# Substitution by substitution: a nanobody against holo-ACP synthase

The target is holo-[acyl-carrier-protein] synthase from a Limisphaerales bacterium. The binding site spans helices and loops, mixing positive charges with hydrophobic side chains.

Target sequence: MIVGIGIDLVETKRIQKILERRGERFLYRICRPSEIRQGITAPLAHAQHVAGRVAAKEAIAKALGTGIIGTSVKWQDIEVTTLTTGQPKVTLHGQAAKIAHENDVAKIHISISHLKDYTIAVAIAEKT

Starting nanobody, 112 residues: EVQLVESGGGLVQAGGSLRLSCVASGIGASVDAMAWYRQPPGNERDWVATIIDDEIDYADSVKGRFTVSRDNAKNTLYLQMNSLEPEDTATYYCWDYKNRIWGQGTLVTVSS

The predicted pose of the binder on its target:
Amino acid sequence: MIVGIGIDLVETKRIQKILERRGERFLYRICRPSEIRQGITAPLAHAQHVAGRVAAKEAIAKALGTGIIGTSVKWQDIEVTTLTTGQPKVTLHGQAAKIAHENDVAKIHISISHLKDYTIAVAIAEKT
Amino acid sequence: EVQLVESGGGLVQAGGSLRLSCVASGIGASVDAMAWYRQPPGNERDWVATIIDDEIDYADSVKGRFTVSRDNAKNTLYLQMNSLEPEDTATYYCWDYKNRIWGQGTLVTVSS
């Protein structure tokens, strides 16, 4: 049974501007160590990676019926990693995990798509 | 290259306190953007706290009990752990965001 759906759209240029202004410290606040891909040297590819993480975490929070900014759910509570197959894997921690448990969420499905200037993420929360 | 060495772990009774240290050494070492993680036995590493410049965030499970601080002159990050409980039993790691390295870990065991 689907108990929630979330979608988020992130403009790559907005992420690029934030990275230019705040540097890598923005990335450190959003991502766990496991979510930081090594070897991305091109600024656009880096911004797209960061945009993917932002969009995914926002979509997941929305699917849980909450948000991140202005709530007790932290960016670090929603971990999005990449399996060897290339598929994203969602792991919830802290307050996000508590909300998921309280709502009987058994699985979160996530899909992330990149266009030239945008990244979109869709999350579906599924009950047992 | 930068190295991180945690220390201060040990066996402690429930309700007790410990102070962990993470010393950063090597060329380019700093403690400006750091995190504490812990790995309970048989589980994945779990986020404890992040300190980036003047901004500190804590996991809900440790807020009010744990305090992060640092001494920039010594390139040392601290984790003061109070009111320890058995579920705090874990290997504690520091993470350096700038250099993207982990420390070796220090074991904390909280007995009931």
């Amino acid at each position: 049974m689907i108990v929630g759906i979330g979608i988020d759209l992130v403009e790559t240029k907005r992420i690029q501007k934030i990275l230019e202004r705040r540097g890598e410290r923005f990335l450190y606040r959003i991502c766990r160590p496991s979510e930081i891909r090594q070897g991305i040297t091109a600024p656009l590819a880096h911004a797209q990676h960061v945009a993917g993480r932002v969009a995914a975490k926002e979509a997941i929070a929305k699917a849980l019926g909450t948000g991140i900014i202005g709530t007790s759910v932290k960016w670090q509570d929603i971990e999005v990693t990449t399996l060897t197959t290339g598929q994203p894997k969602v792991t919830l921690h802290g307050q996000a995990a508590k909300i998921a448990h309280e709502n009987d969420v058994a699985k979160i499905h996530i899909s992330i798509s990149h266009l030239k200037d945008y990244t979109i993420a869709v999350a579906i929360a599924e009950k047992t | 290259e930068v190295q991180l060495v945690e220390s201060g772990g040990g066996l402690v009774q429930a309700g007790g306190s410990l102070r962990l240290s993470c010393v950063a050494s090597g060329i380019g070492a700093s403690v400006d953007a750091m995190a504490w993680y812990r790995q309970p036995p048989g589980n994945e590493r779990d986020w404890v706290a992040t300190i980036i410049d003047d901004e500190i965030d804590y996991a809900d499970s440790v807020k009010g009990r744990f305090t992060v601080s640092r001494d920039n002159a010594k390139n040392t990050l601290y984790l003061q752990m109070n009111s320890l409980e058995p579920e705090d039993t874990a290997t504690y790691y520091c993470w350096d965001y700038k250099n993207r390295i982990w420390g070796q870990g220090t074991l904390v065991t909280v007995s009931s």

Residues are numbered sequentially along each chain, without an antibody numbering scheme. All structures and outcomes here are computed, and none has been tested experimentally.

On the target, Arg25, Tyr28, Arg29 and Pro33 lie in helices, while Arg32, Ile36 and Lys74 lie in loops. The starting nanobody meets them with its three binding loops, CDR1 to CDR3, and its framework. Each round modifies the best design so far, called the parent sequence.

## Round 1: p.Asp32Asn + p.Asp53Asn

Does p.Asp32Asn + p.Asp53Asn clear the bar set by the starting nanobody? No, its predicted binding falls far short.

The binder's Asp32 (CDR1) and Asp53 (CDR2) both form salt bridges with target Arg25. Asparagine keeps their size but removes their charge, and the variant has no reliable pose. Lost attraction is a plausible cause, though the substitutions cannot be judged separately.

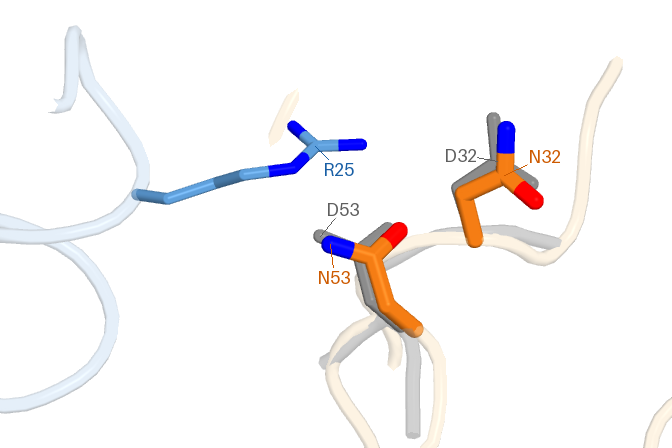
p.Asp32Asn + p.Asp53Asn overlaid on the parent pose near target Arg25, with old side chains gray, new ones orange and target residues blue. Each close-up shows one of several predicted models, with close polar atoms joined by dashes; the text follows the consensus of the predictions, so the two can differ.

## Round 2: p.Asp57Arg + p.Tyr97Arg

Is binding preserved with p.Asp57Arg + p.Tyr97Arg? No, it is predicted to drop sharply.

The binder's Asp57 (CDR2) grazes target Lys74, while its Tyr97 (CDR3) rests against target Tyr28 and Ile36. The variant cannot be placed with confidence, perhaps because it gives up an aromatic ring and brings positive charge to an already positive site.

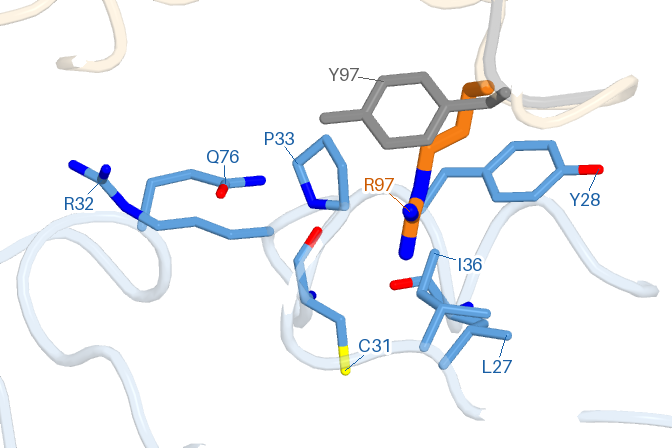
p.Tyr97Arg overlaid on the parent pose near target Tyr28, Pro33 and Ile36.

## Round 3: p.Glu55Ser + p.Arg100Trp

Does p.Glu55Ser + p.Arg100Trp reduce binding? Yes, the predicted loss is large.

Salt bridges link binder Glu55 (CDR2) to target Arg29 and binder Arg100 (CDR3) to target Glu24. Neither neutral replacement can supply that charge pairing, which may be why no convincing complex emerges.

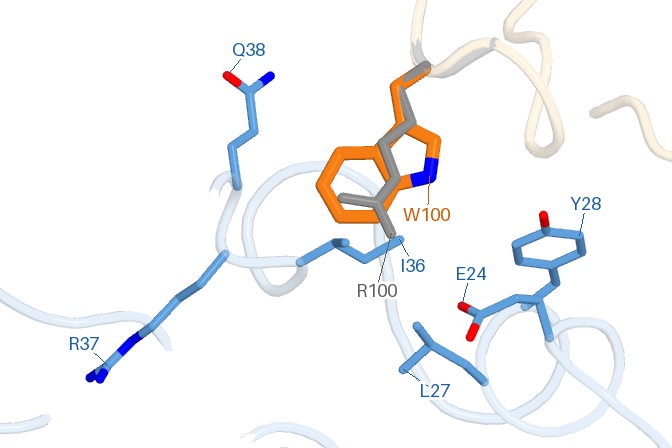
p.Arg100Trp overlaid on the parent pose near target Glu24, Tyr28 and Gln38.

## Round 4: p.Ile52Ala

What would you expect from p.Ile52Ala? Expect stronger binding, probably.

The binder's Ile52 (CDR2) presses against target Arg25, Tyr28 and Arg29, which alanine only brushes. Meanwhile, binder Asp53 gains a salt bridge with target Arg22, and binder Tyr97 gains a hydrogen bond to the backbone of target Cys31. A smaller side chain may let the loop settle more comfortably against the helix. This variant becomes the parent sequence.

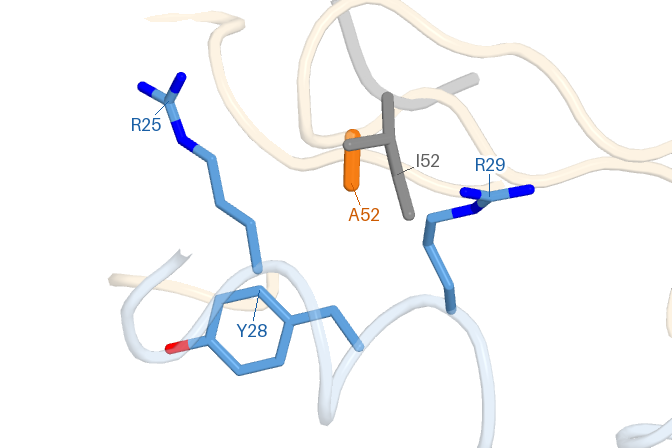
p.Ile52Ala beside target Arg25, Tyr28 and Arg29.

## Round 5: p.Asp53Thr + p.Tyr58Met

After p.Asp53Thr + p.Tyr58Met, how well does the nanobody bind? Far less well than before, according to the prediction.

In CDR2, Asp53 pairs with target Arg22 and leans on target Arg25, while binder Tyr58 hardly reaches target Lys74. The variant lacks a dependable pose. Removing an acid beside arginines is a likely contributor, but the methionine could matter too.

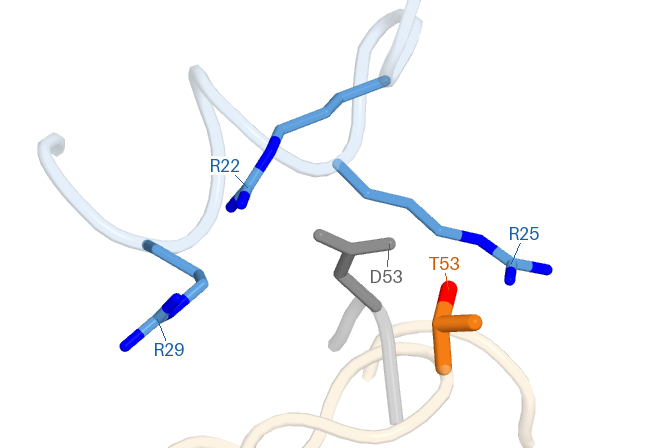
p.Asp53Thr overlaid on the parent pose near target Arg22, Arg25 and Arg29.

## Round 6: p.Glu55Asp

Is p.Glu55Asp at least as good as the parent sequence? No, its computed binding is much weaker.

The binder's Glu55 lies against target Arg29. Aspartate keeps the charge but is one carbon shorter, and the pose becomes uncertain. This suggests that negative charge alone is insufficient here and that reach matters.

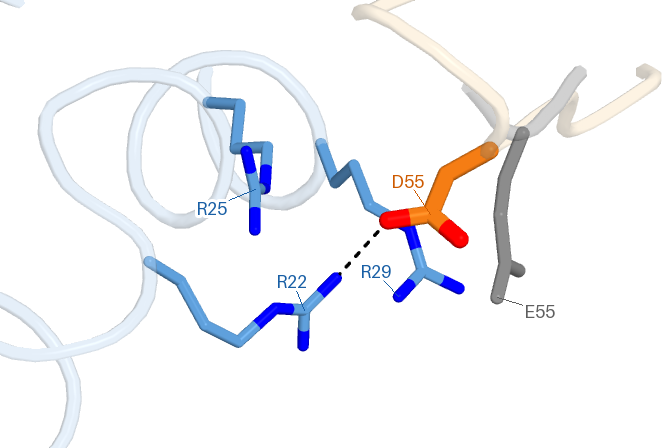
p.Glu55Asp beside target Arg22, Arg25 and Arg29.

## Round 7: p.Tyr97Phe

Does binding hold up with p.Tyr97Phe? No, it is predicted to fall steeply.

The binder's Tyr97 contacts target Tyr28 and Ile36 and hydrogen bonds to the backbone of target Cys31. Phenylalanine keeps the ring but lacks the hydroxyl. That group may matter in this particular parent sequence, though there is no trustworthy variant pose to confirm it.

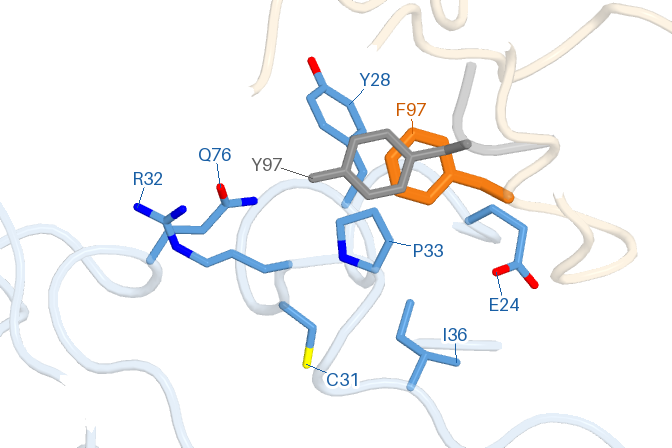
p.Tyr97Phe beside target Tyr28, Cys31 and Ile36.

## Round 8: p.Glu55Lys

Does p.Glu55Lys weaken binding? Yes, modelled binding declines.

Where binder Glu55 rests on target Arg29, lysine lies against target Arg25, bringing like charges together. Repulsion may explain why the pose shifts. The binder's Ala33, Asp46 and Trp47 lose their respective contacts with target Tyr28, Arg32 and Lys74. New framework hydrogen bonds to target Arg32, Gln76 and His93 apparently do not compensate.

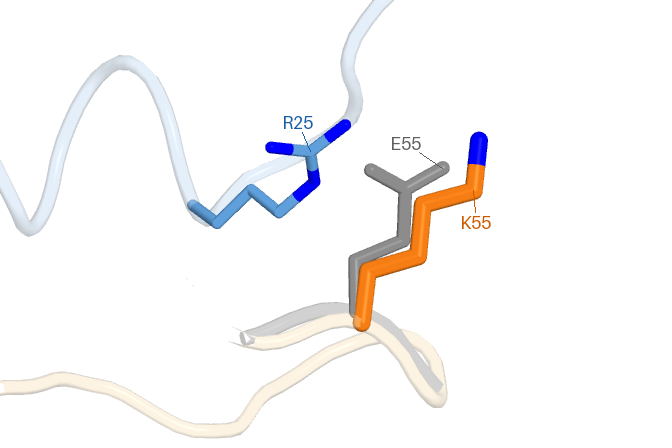
p.Glu55Lys near target Arg25, with the parent overlaid on the new pose.

## Round 9: p.Thr50Glu

What should we expect from p.Thr50Glu? Expect much weaker binding.

The binder's Thr50 (CDR2) makes only glancing contact with target Tyr28 and Gln76. With glutamate, no clear binding arrangement appears. A longer, charged side chain may be hard to accommodate beside these neutral residues, even within a positive site.

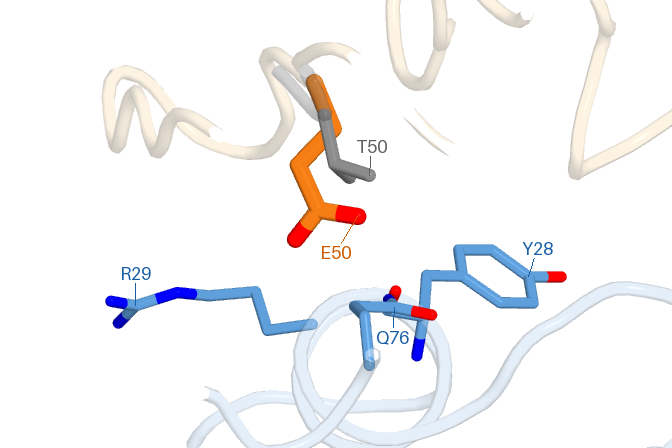
p.Thr50Glu overlaid on the parent pose near target Tyr28, Arg29 and Gln76.

## Round 10: p.Ala52Gly + p.Tyr97Trp

How well does the nanobody bind after p.Ala52Gly + p.Tyr97Trp? Less well than before, the prediction says.

The binder's Gly52 only skims target Tyr28, while its bulky Trp97 spreads across target Glu24, Leu27, Tyr28, Cys31, Arg32 and Pro33, without tyrosine's hydrogen bond. The pose moves: binder Thr50 and Arg100 gain contacts, but framework Asp46 loses its salt bridge to target Arg32, and framework Trp47 leaves target Lys74 and Gln76. Broader local packing may come at the framework's expense.

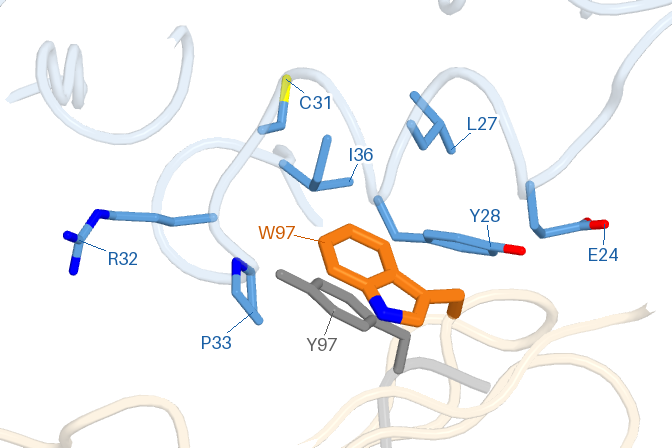
p.Tyr97Trp beside target Glu24, Leu27, Tyr28 and Pro33.

## Round 11: p.Thr50Ser + p.Tyr58Ala

Does p.Thr50Ser + p.Tyr58Ala measure up to the parent sequence? No, it is predicted to miss by a wide margin.

Both substitutions trim CDR2 side chains that scarcely meet the target, Thr50 near target Tyr28 and Gln76, and binder Tyr58 near target Lys74. The variant has no credible pose, a result these faint contacts do not explain.

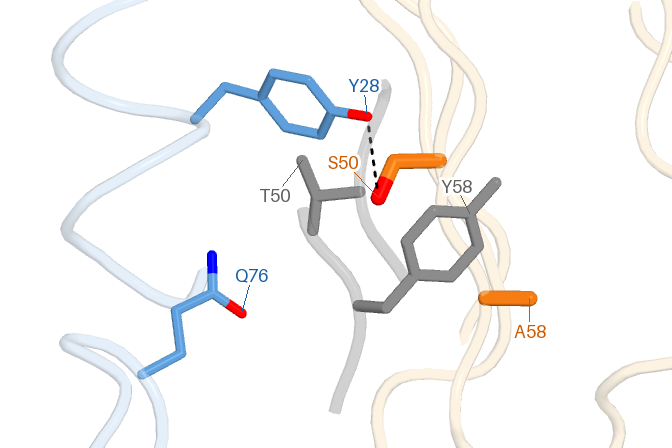
p.Thr50Ser + p.Tyr58Ala with target Tyr28 and Gln76.

## Round 12: p.Ala52Glu

Is binding retained with p.Ala52Glu? No, computed binding is greatly reduced.

The binder's Ala52 sits lightly against target Arg25, Tyr28 and Arg29. An acid might seem suited to those arginines, yet glutamate leaves the pose unresolved. The space may be too tight for a long, charged side chain.

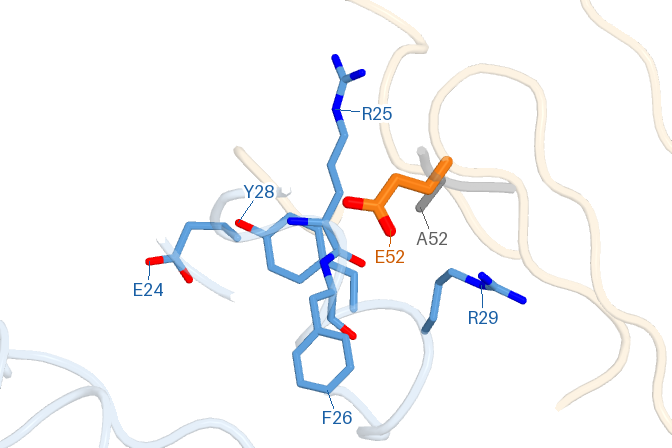
p.Ala52Glu overlaid on the parent pose near target Arg25, Tyr28 and Arg29.

## Round 13: p.Ala52Phe

Does p.Ala52Phe reduce binding? Yes, it is predicted to do so severely.

Phenylalanine puts a large ring where the binder's alanine offers just a methyl group to target Arg25, Tyr28 and Arg29. No reliable complex results. Since this replacement is uncharged, crowding is the simplest inference.

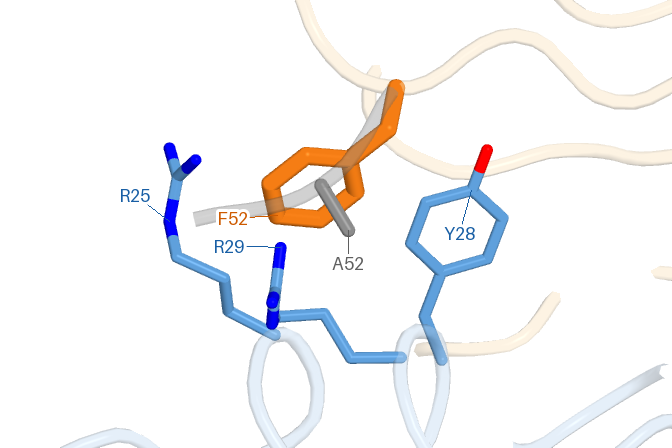
p.Ala52Phe beside target Arg25, Tyr28 and Arg29.

## Round 14: p.Asp53Glu + p.Arg100Thr

What would p.Asp53Glu + p.Arg100Thr be expected to do? Expect weaker binding.

Lengthening the binder's acid at position 53 moves its salt bridge from target Arg22 to Arg25. Binder Arg100 packs against and hydrogen bonds to target Gln38, which threonine hardly reaches. Gains elsewhere, including a salt bridge from binder Glu55 to target Arg22, seem insufficient. Either substitution could be responsible.

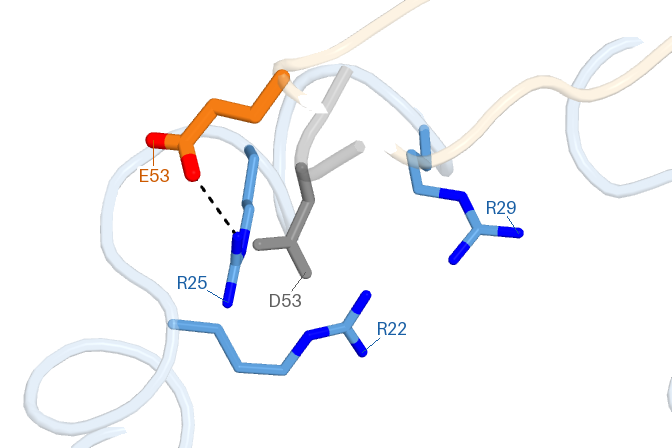
p.Asp53Glu beside target Arg22, Arg25 and Arg29.

## Round 15: p.Val31Leu + p.Ala52Val

After p.Val31Leu + p.Ala52Val, how well does the nanobody bind? Better than before, by prediction.

The binder's Val52 nestles against target Arg25, Tyr28 and Arg29, which alanine only brushes. The salt bridge with target Arg22 passes from binder Asp53 to Glu55. Position 31 (CDR1) has no lasting target contact before or after, so valine's fit is the likelier explanation, although it is not tested alone. Both substitutions enter the parent sequence.

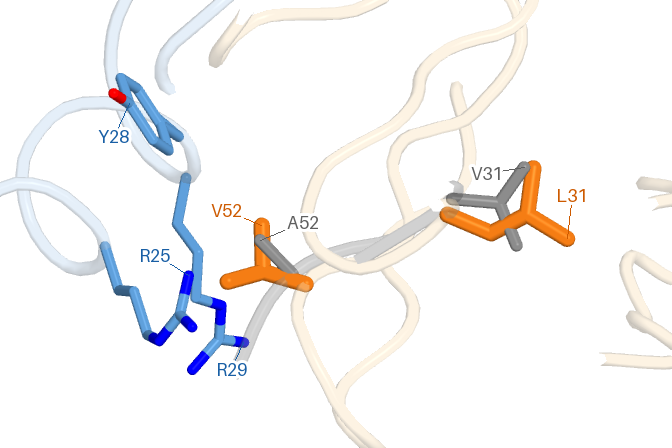
p.Val31Leu + p.Ala52Val with target Arg25, Tyr28 and Arg29.

## Round 16: p.Trp95Ile + p.Tyr97Pro

Does p.Trp95Ile + p.Tyr97Pro clear the new bar? No, modelled binding falls far below it.

In CDR3, Trp95 rests on target Pro33. Binder Tyr97 now meets target Tyr28, Pro33 and Ile36 and still bonds to the target's Cys31 backbone. The variant cannot be confidently positioned. Losing both aromatic side chains probably costs packing, and proline may also distort the loop.

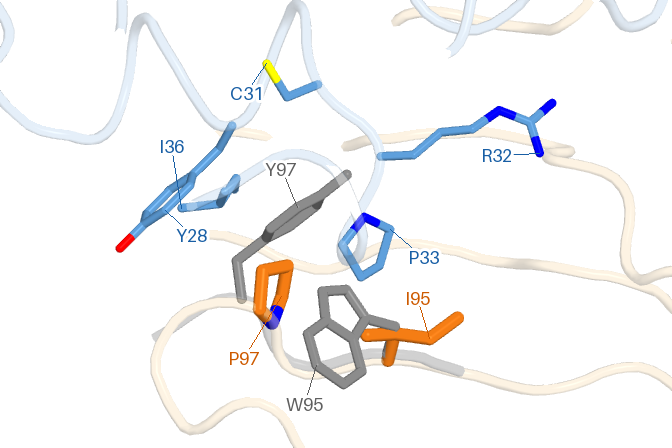
p.Trp95Ile + p.Tyr97Pro overlaid on the parent pose near target Tyr28, Pro33 and Ile36.

## Round 17: p.Trp95Ile

Is binding preserved with p.Trp95Ile alone? No, the predicted reduction is large.

Replacing binder Trp95 is enough to leave the pose in doubt. Proline rings often stack well on aromatic faces, and branched isoleucine presumably cannot give target Pro33 the same flat surface.

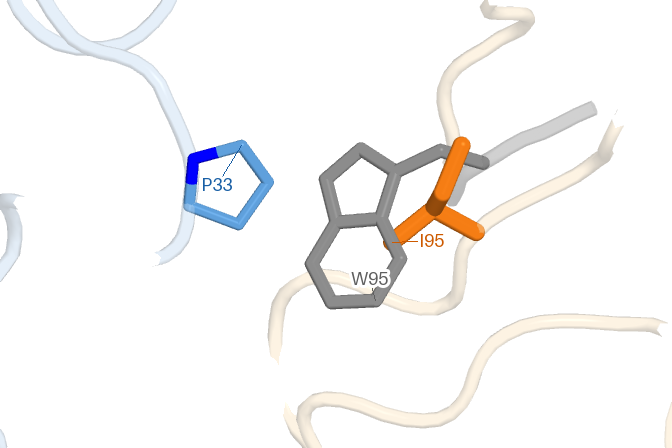
p.Trp95Ile beside target Pro33.

## Round 18: p.Tyr58Trp + p.Tyr97Phe

Does p.Tyr58Trp + p.Tyr97Phe reduce binding? No, it is predicted to increase it.

The binder's Trp58, like the tyrosine it replaces, only grazes target Lys74. Binder Phe97 stays against target Tyr28 and Ile36 but gives up the packing with target Pro33 and the hydrogen bond to target Cys31, so that bond is dispensable here. The contrast with round 7 suggests that phenylalanine's effect depends on the binder's Trp58, Val52 or Leu31, though the contacts do not explain the gain. Both substitutions are kept.

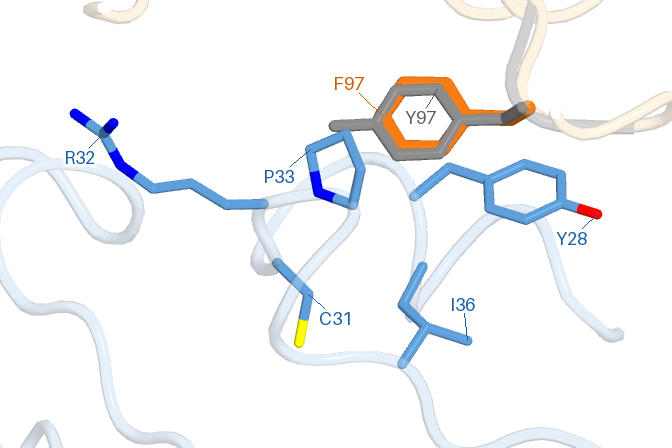
p.Tyr97Phe beside target Tyr28, Cys31, Pro33 and Ile36.

## The resulting design

The best design overall is p.Val31Leu + p.Ile52Val + p.Tyr58Trp + p.Tyr97Phe relative to the starting nanobody. Its predicted binding is far better than at the start, and its interface is modelled with confidence.

Final sequence: EVQLVESGGGLVQAGGSLRLSCVASGIGASLDAMAWYRQPPGNERDWVATIVDDEIDWADSVKGRFTVSRDNAKNTLYLQMNSLEPEDTATYYCWDFKNRIWGQGTLVTVSS

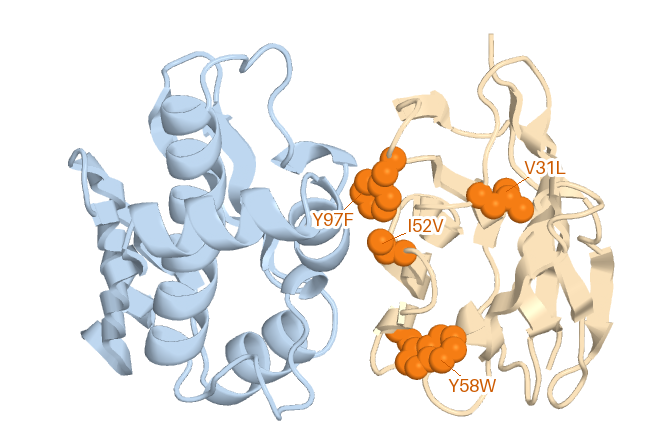
The whole final complex, with the target pale blue, the binder pale orange and side chains that differ from the start as orange spheres.

## What this target wants from a binder

The predictions favor acidic CDR2 residues facing the target's helical arginines. In the final design, binder Asp53 pairs with target Arg25, and binder Glu55 and Asp57 pair with target Arg29. Placement appears crucial, since shortening the binder's Glu55, reversing its charge or adding glutamate at position 50 or 52 all lower predicted binding. Binder position 52 does best with a compact hydrophobic side chain, alanine or valine, while bulky phenylalanine is disfavored.

They also favor aromatics in CDR3: Trp95 against target Pro33, and a single ring at binder position 97 against target Tyr28 and Ile36. Phenylalanine succeeds there only alongside the other retained substitutions, so it is best treated as part of that set.

Finally, they favor keeping the framework seated, with binder Tyr37 and Trp102 on target Pro33, binder Asp46 paired with target Arg32, and binder Trp47 against target Lys74 and Gln76. Variants that trade away these framework contacts fare worse in the models despite gaining others. Even lightly touching residues deserve caution, as trimming binder positions 50 and 58 together carries a large predicted cost.